The binder covers a surface of the HicB-like antitoxin domain protein from the Patescibacteria group where exposed strands run beside a helical face, with a cluster of arginines to one side. It is a 123-residue nanobody, and residues are numbered sequentially along each chain, not by an antibody scheme.

Target sequence: MVISKPSQIKLSVSITKQGKRYVAYSPALDFVTSGRSETEARKRFAEGVLLFLEGLEEMGTTEEVLKSLGWERERKQWQPPKIVSHSSMSLRIPVAV

Starting nanobody: QVQLQESGGGLVQAGGSLRLSCAASERLDDLAVMGWFRQAPGREREFLAQIRLLDDSTYYAESVKDRTTISRDNAKNTVYLEMNNLNADDTGIYFCAASRFYFKRGPIRAEYWGQGTQVTVSS

Here is the predicted structure of the unmutated complex.
């Protein structure tokens, strides 16, 4: 071959259930989609991100948009913002009066 | 693919109102956001309003928010744009837009566009 993929990236995705829909969110792209199942939400996430990135290339705005989202270009490849940690925090929530 | 059909354009008197409709070929619940843009001759396409179909939150361009309303009718798979107190600067082609995804910060990045409907404001 061989043509290697120009960029293959790993994106963090969080999926939450909101009513009957599964909502997928990408912090790196500030991107939201949903589906009627987790499987559908993941599929729409992949499709939507690809369409988004392709659209940026077609419009010639990739650098402007990705830099505004905190992406950096390393050796001609765009890299998402580095995730330093992912955790949860236990908090006491004030009781409503 | 989702198809969008605008209607309700035409000639309107200055000071009058318009109500545009955009019918989608899919259920609104299977989309994430719909919105409206317009384009005056010689100008770039301008965002006007959007509605996020997952939670019904609405957002308007600052220049039109005081006289503009976006709403939906799930039974008809239709989103509406109402705009009051029209003037000559409102003349242009009005486009419906939709997407199966949205960005939390910023206007709709359309996946689908309608063909547009002409609105002409006369004095």
């Amino acid at each position: 071959m061989v043509i290697s993929k120009p960029s293959q990236i790993k994106l963090s995705v969080s999926i939450t259930k909101q009513g009957k829909r599964y909502v997928a969110y990408s912090p790196a792209l500030d991107f939201v989609t949903s589906g009627r199942s987790e499987t559908e939400a993941r599929k729409r996430f992949a499709e939507g991100v690809l369409l988004f990135l392709e659209g940026l290339e077609e419009m010639g705005t990739t650098e402007e948009v990705l830099k505004s989202l905190g992406w950096e270009r390393e050796r001609k490849q765009w890299q998402p913002p580095k995730i330093v940690s992912h955790s949860s925090m236990s908090l006491r929530i004030p009781v409503a009066v | 693919q989702v198809q969008l059909q605008e209607s309700g354009g035409g000639l309107v008197q200055a000071g009058g109102s318009l109500r545009l409709s955009c019918a989608a070929s899919e259920r609104l619940d299977d989309l994430a956001v719909m919105g409206w843009f317009r384009q005056a001759p010689g100008r770039e396409r301008e965002f006007l309003a959007q509605i996020r179909l997952l939670d019904d939150s609405t957002y308007y361009a600052e220049s039109v928010k005081d006289r503009t309303t976006i709403s939906r009718d799930n039974a008809k798979n239709t989103v509406y744009l109402e705009m009051n107190n029209l003037n000559a600067d409102d003349t242009g082609i009005y486009f419906c837009a939709a997407s199966r995804f949205y960005f939390k910060r910023g206007p709709i990045r359309a996946e689908y566009w309608g063909q547009g409907t002409q609105v002409t404001v006369s004095s």

At the start, CDR3 pairs with the target strand around V32 and reaches the helix bearing F52, CDR1 faces the arginines, and L54 in CDR2 rests on target S34. All structures and outcomes here are computed predictions, not laboratory measurements. Each round mutates the template, meaning the best nanobody so far, and is compared with it.

## Round 1: R109F

R109, in the binder's CDR3, lies against target F52. With R109F, predicted binding is much stronger, and this design becomes the template. The phenylalanine keeps the contact, and binder K104 adds a backbone hydrogen bond to target D30. An aromatic ring probably suits this nonpolar helical surface better than a charged group does.

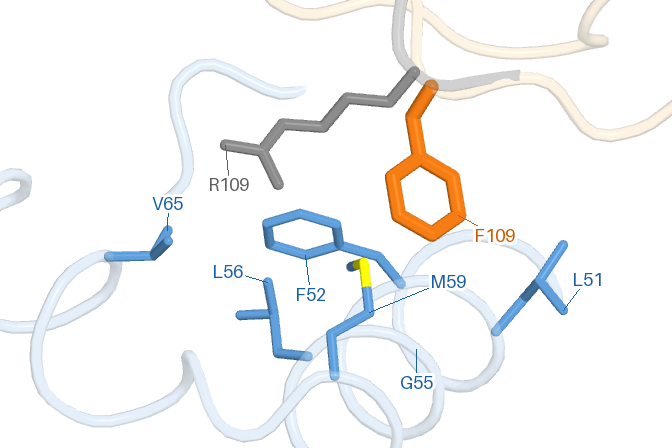
R109F is shown near target F52, G55 and M59, with the old side chain gray, the new one orange and target residues blue. Only one of the repeated predictions is pictured each time, with dashes for its possible hydrogen bonds; the discussion ignores those that don't recur across predictions.

## Round 2: F101Y

F101Y adds a hydroxyl to a CDR3 ring nestled among target F31, T33, G48 and L51. The mutation is predicted to be very damaging and is dropped. The tyrosine loses touch with target L51, suggesting that this site between strand and helix accommodates a polar tip poorly.

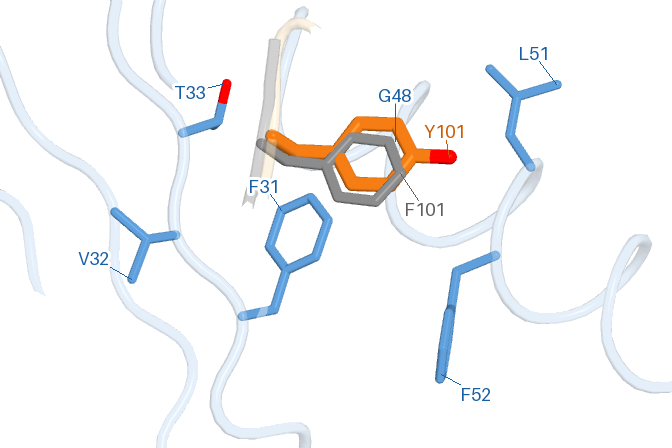
F101Y is shown among target F31, T33, G48 and L51.

## Round 3: F109G

F109G removes the binder side chain resting on target F52. Predicted binding is greatly reduced, so F109 stays. Glycine makes no lasting contact, and binder K104 and R105 lose backbone hydrogen bonds to target D30. The helix probably needs covering here, and glycine may also loosen the loop.

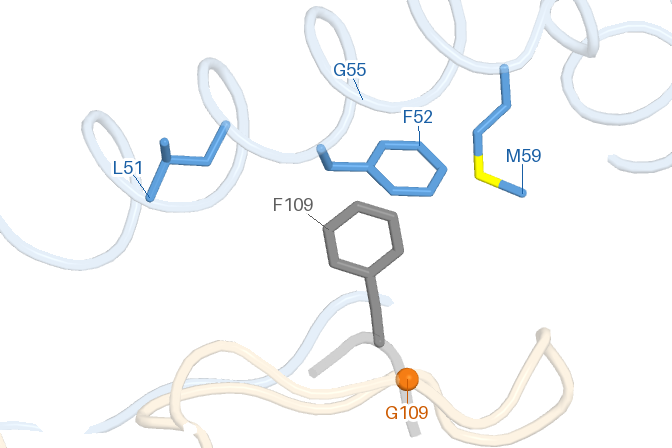
F109G is shown beside target L51, F52, G55 and M59.

## Round 4: D30Q

The binder's own D30, in CDR1, forms salt bridges with target R21 and R36 and a backbone hydrogen bond to target R44. D30Q makes predicted binding much weaker, and the template stands. Glutamine hydrogen-bonds to target R44 but cannot form the salt bridges, so negative charge is probably what this arginine cluster favors.

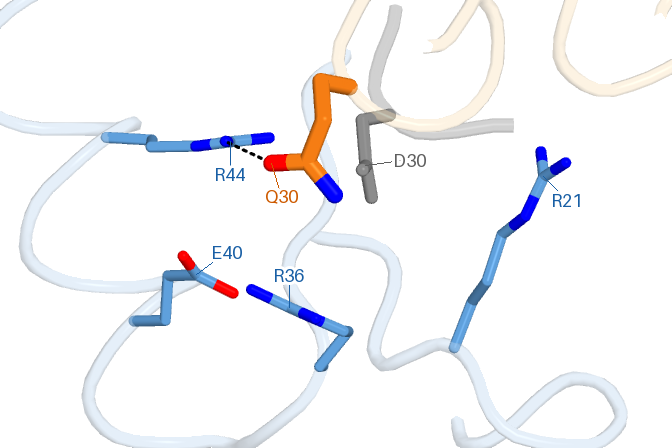
D30Q is shown with target R21, R36 and R44.

## Round 5: E111D

E111D shortens a CDR3 side chain that leans on target L51. It is predicted to be highly damaging and is not kept. Aspartate hardly reaches the leucine, and binder K104 and R105 lose backbone hydrogen bonds to target D30. Since the charge is the same, glutamate's extra length probably matters, for contact or for loop shape.

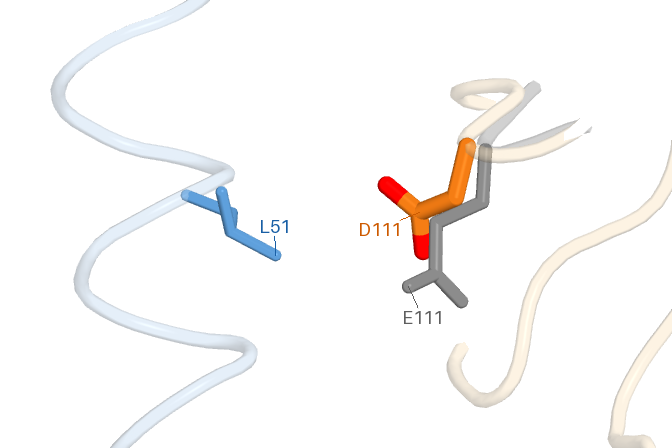
E111D is shown next to target L51.

## Round 6: R100M+R105Y

Binder R100 has a backbone hydrogen bond to target T33, a salt bridge with target E47 and contact with the like-charged target R44. Binder R105 holds target D30 by a salt bridge and a backbone hydrogen bond. With R100M+R105Y, predicted binding is reduced, and the arginines stay.

The backbone bonds survive and the tyrosine lies against target D30, but the salt bridges and the contact with target R44 disappear. These losses may outweigh any relief of repulsion, though neither mutation can be blamed individually.

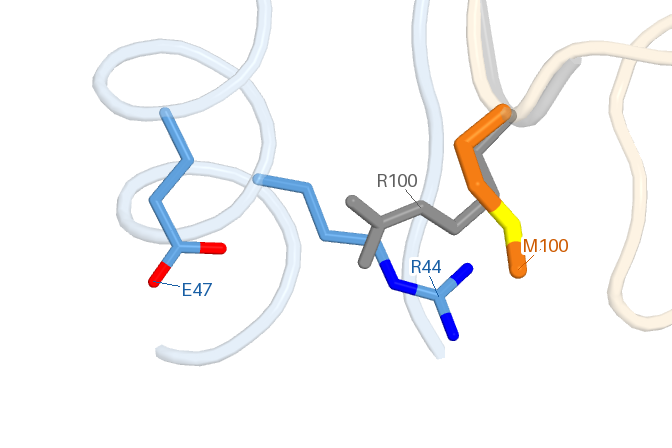
R100M is shown with target R44 and E47.

## Round 7: F101V+F103V

Binder F101 sits between strand and helix, while binder F103 touches target F31 and F52. F101V+F103V is predicted to be severely damaging and is discarded. No reliable binding arrangement emerges, so new contacts cannot be described. The valines may simply be too small to fill the space the rings occupy.

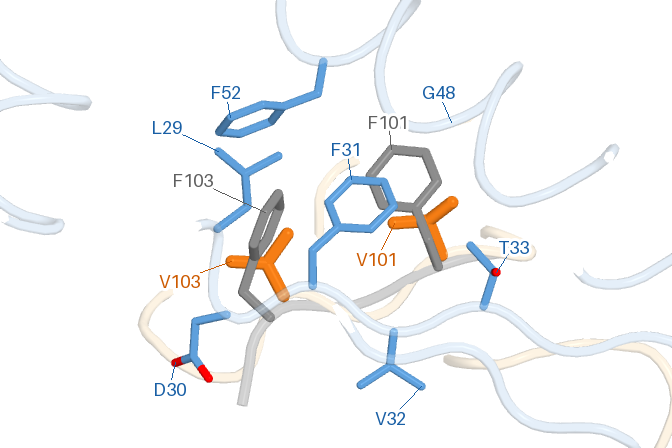
F101V+F103V is shown near target L29, F31, G48 and F52.

## Round 8: F101P+F109Y

F101P+F109Y changes the binder ring beside target F31 and G48 and the one on target F52. Predicted binding is far weaker, leaving the template as it is. The nanobody cannot be placed with confidence. Proline could both vacate the site and distort the backbone, but its effect cannot be separated from the tyrosine's.

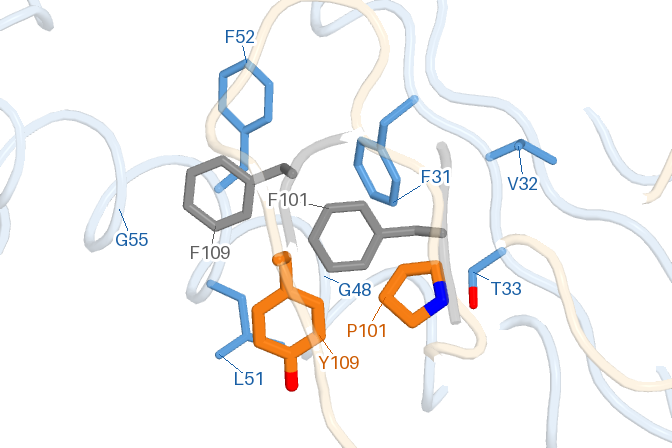
F101P+F109Y is shown with target F31, G48, F52 and G55.

## Round 9: D29Y+F101Y

D29, in the binder's CDR1, makes a backbone hydrogen bond to target R21, and binder F101 touches both strand and helix. After D29Y+F101Y, predicted binding is sharply reduced, and neither mutation is kept. The modelled complex is too uncertain to interpret. F101Y is already damaging alone, so the role of D29Y remains open.

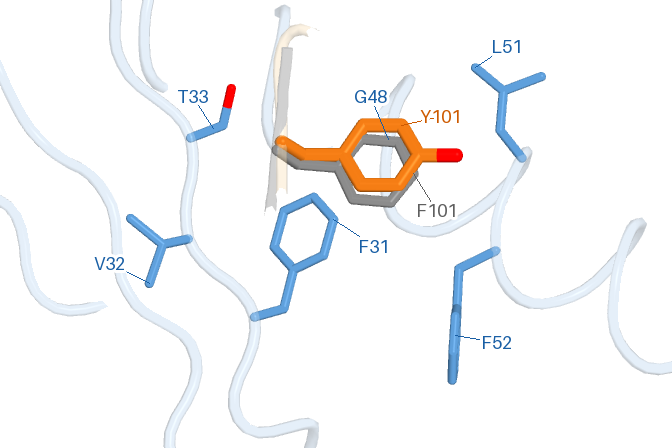
F101Y is shown amid target F31, T33, L51 and F52.

## Round 10: F101M

F101M puts a flexible nonpolar chain in place of the ring touching target F31, T33, G48 and L51. It is predicted to be very damaging, so phenylalanine remains. There is no dependable pose to inspect, but the result suggests that this site needs the ring's shape as well as its hydrophobicity.

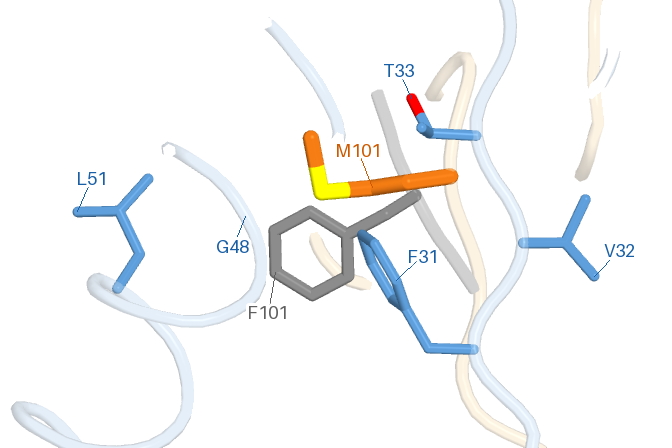
F101M is shown among target F31, T33, G48 and L51.

## Round 11: K104R

Binder K104 lies across target Y25, D30 and V32, with backbone hydrogen bonding to that aspartate. K104R is predicted to be advantageous and joins the template. Arginine makes the same contacts, while binder R105 loses its salt bridge to target D30. The contacts do not explain the gain, although the flat guanidinium group may cover the strands better.

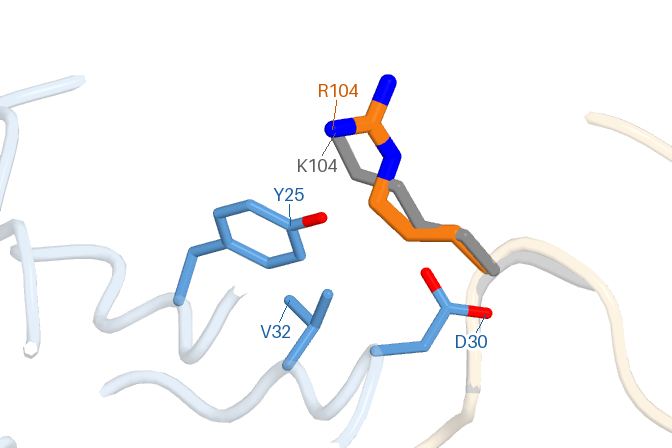
K104R is shown against target Y25, D30 and V32.

## Round 12: F103I+G106L

Binder F103 meets target F31 and F52, whereas binder G106 only grazes target D30. With F103I+G106L, predicted binding is improved, and both mutations are carried forward.

The isoleucine touches target L29, D30, F31 and F52, and the leucine also reaches target F52. Binder R105 regains its salt bridge and meets target L69, though binder R104 loses a backbone hydrogen bond to target D30. Together, the aliphatic side chains probably fit this nonpolar patch more closely; this round alone cannot divide the credit.

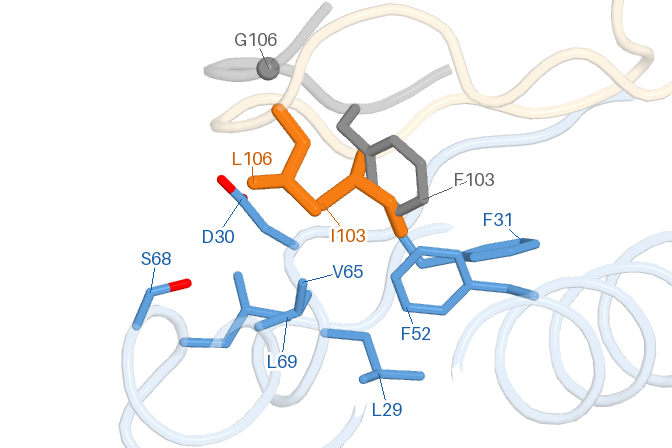
F103I+G106L is shown with target L29, F31, F52 and L69.

## Round 13: R100T+Y102S

Binder R100 rests against target R44 and binder Y102 against target V32, each also making a backbone hydrogen bond to the strand. R100T+Y102S gives weaker predicted binding and is set aside. The backbone bonds persist, but the side-chain packing goes, as does binder L54's contact with target S34. The smaller residues probably leave too much surface uncovered, though their separate effects are unknown.

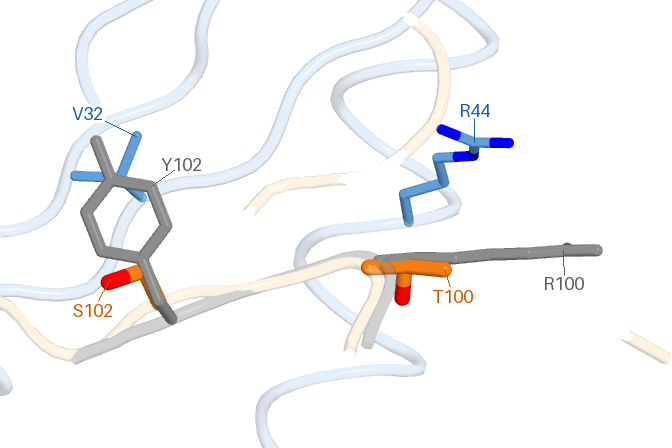
R100T+Y102S is shown beside target V32 and R44.

## Round 14: I103F

I103F restores the starting residue where isoleucine touches target L29, D30, F31 and F52. Predicted binding is much weaker, so I103 stays. The ring keeps those contacts except target D30, binder F101 shifts from target F52 toward T33, and binder R105 loses its backbone hydrogen bond. Isoleucine therefore matters when binder L106 is present, perhaps because phenylalanine and leucine crowd the same patch.

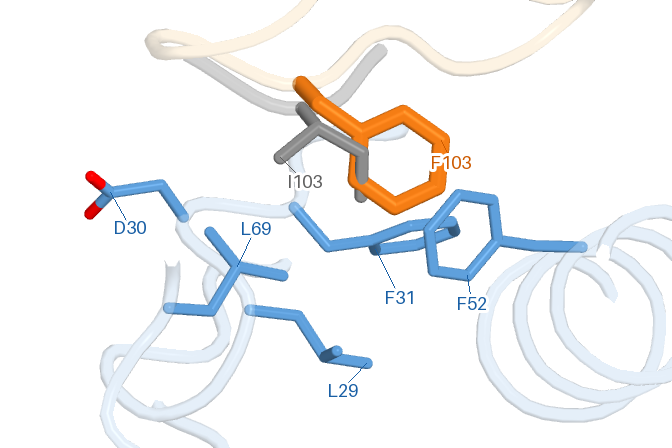
I103F is shown near target L29, D30, F31 and F52.

## Round 15: F101Q+R104Y

Binder F101 now contacts target F31, G48 and F52, and binder R104 spans target Y25, D30 and V32. F101Q+R104Y is predicted to be strongly damaging and is not adopted. Glutamine trades target F52 for T33, while tyrosine keeps the backbone pairing but loses target Y25 and V32. A polar amide in a nonpolar site and poorer strand coverage could both contribute.

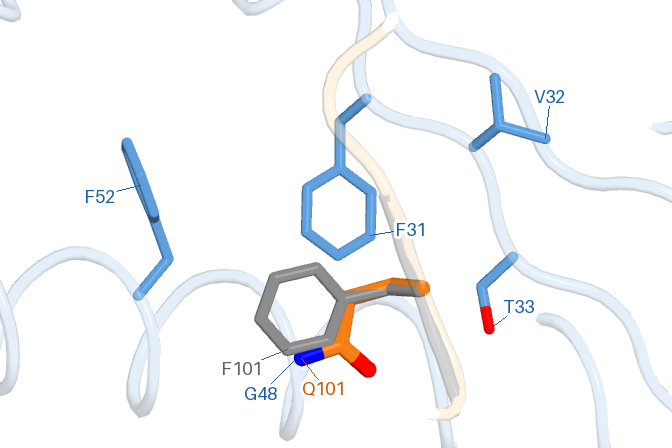
F101Q is shown among target F31, T33, G48 and F52.

## Round 16: R105P

Binder R105 touches target L69 and D30, forming a salt bridge and a backbone hydrogen bond with the latter. Predicted binding is reduced by R105P, and the template holds. Proline still touches both residues but makes neither polar interaction. Its missing backbone NH and its rigidity are plausible causes.

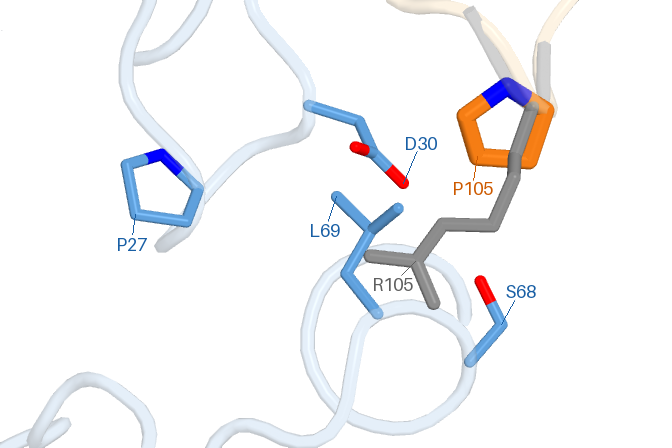
R105P is shown with target P27, D30, S68 and L69.

## Round 17: R105S

R105S puts a small polar residue at the same position beside target D30 and L69. It is predicted to be tolerated, with essentially no change, and the template keeps arginine. Serine retains the backbone hydrogen bond and adds a side-chain one to target D30, which now forms a salt bridge with binder R104. Set against proline, this suggests that hydrogen bonding matters more here than charge.

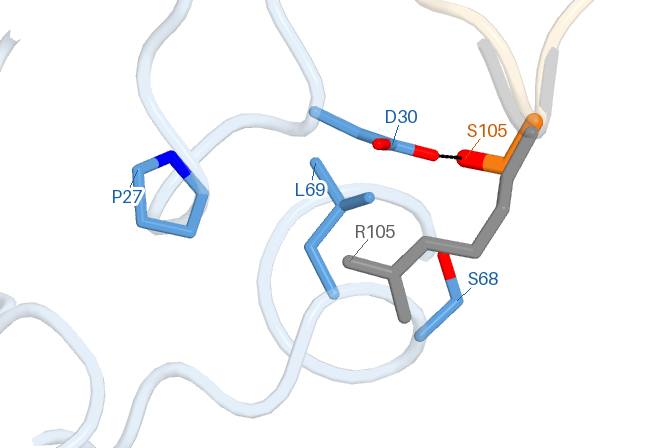
R105S is shown beside target P27, D30, S68 and L69.

## What the predictions favor

The best design carries F103I+K104R+G106L+R109F. Its interface is confidently modelled, and its predicted binding is much stronger than that of the starting nanobody.

Final sequence: QVQLQESGGGLVQAGGSLRLSCAASERLDDLAVMGWFRQAPGREREFLAQIRLLDDSTYYAESVKDRTTISRDNAKNTVYLEMNNLNADDTGIYFCAASRFYIRRLPIFAEYWGQGTQVTVSS

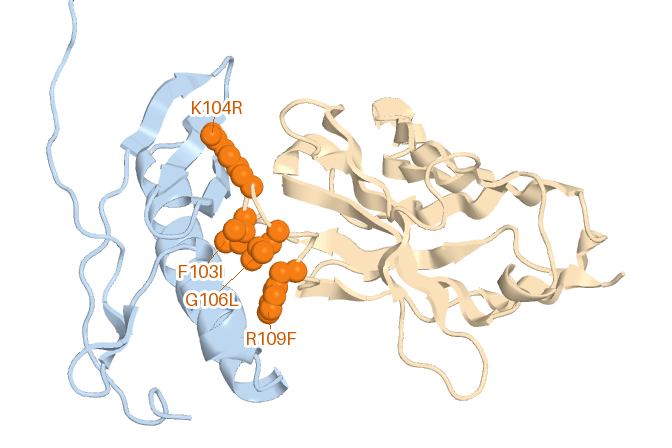
The final complex is shown with the target pale blue, the binder pale orange and side chains that differ from the start as orange spheres.

The predictions favor a CDR3 that covers the nonpolar surface around target F31 and F52 with closely fitting side chains. On the binder, that means phenylalanine at 101 and 109, and isoleucine at 103 alongside leucine at 106. In the final model, binder F109 also reaches target G55 and M59, while glutamate at 111 supplies the length to meet target L51.

Along the target strand, they favor backbone pairing through binder positions 102 and 104, with arginine preferred to lysine at 104. Binder position 105 accepts arginine or serine, both of which hydrogen-bond to target D30. Binder R100 and Y102 are worth retaining, although the evidence comes only from paired mutations. In CDR1, aspartate at 30 complements target R21 and R36.

The binder changes to avoid are neutralizing D30, shortening E111, stripping the side chain from 109, placing proline at 105 and combining F103 with L106. Above all, the predictions favor leaving F101 alone: every design that replaces it, even with tyrosine or methionine, has much weaker predicted binding.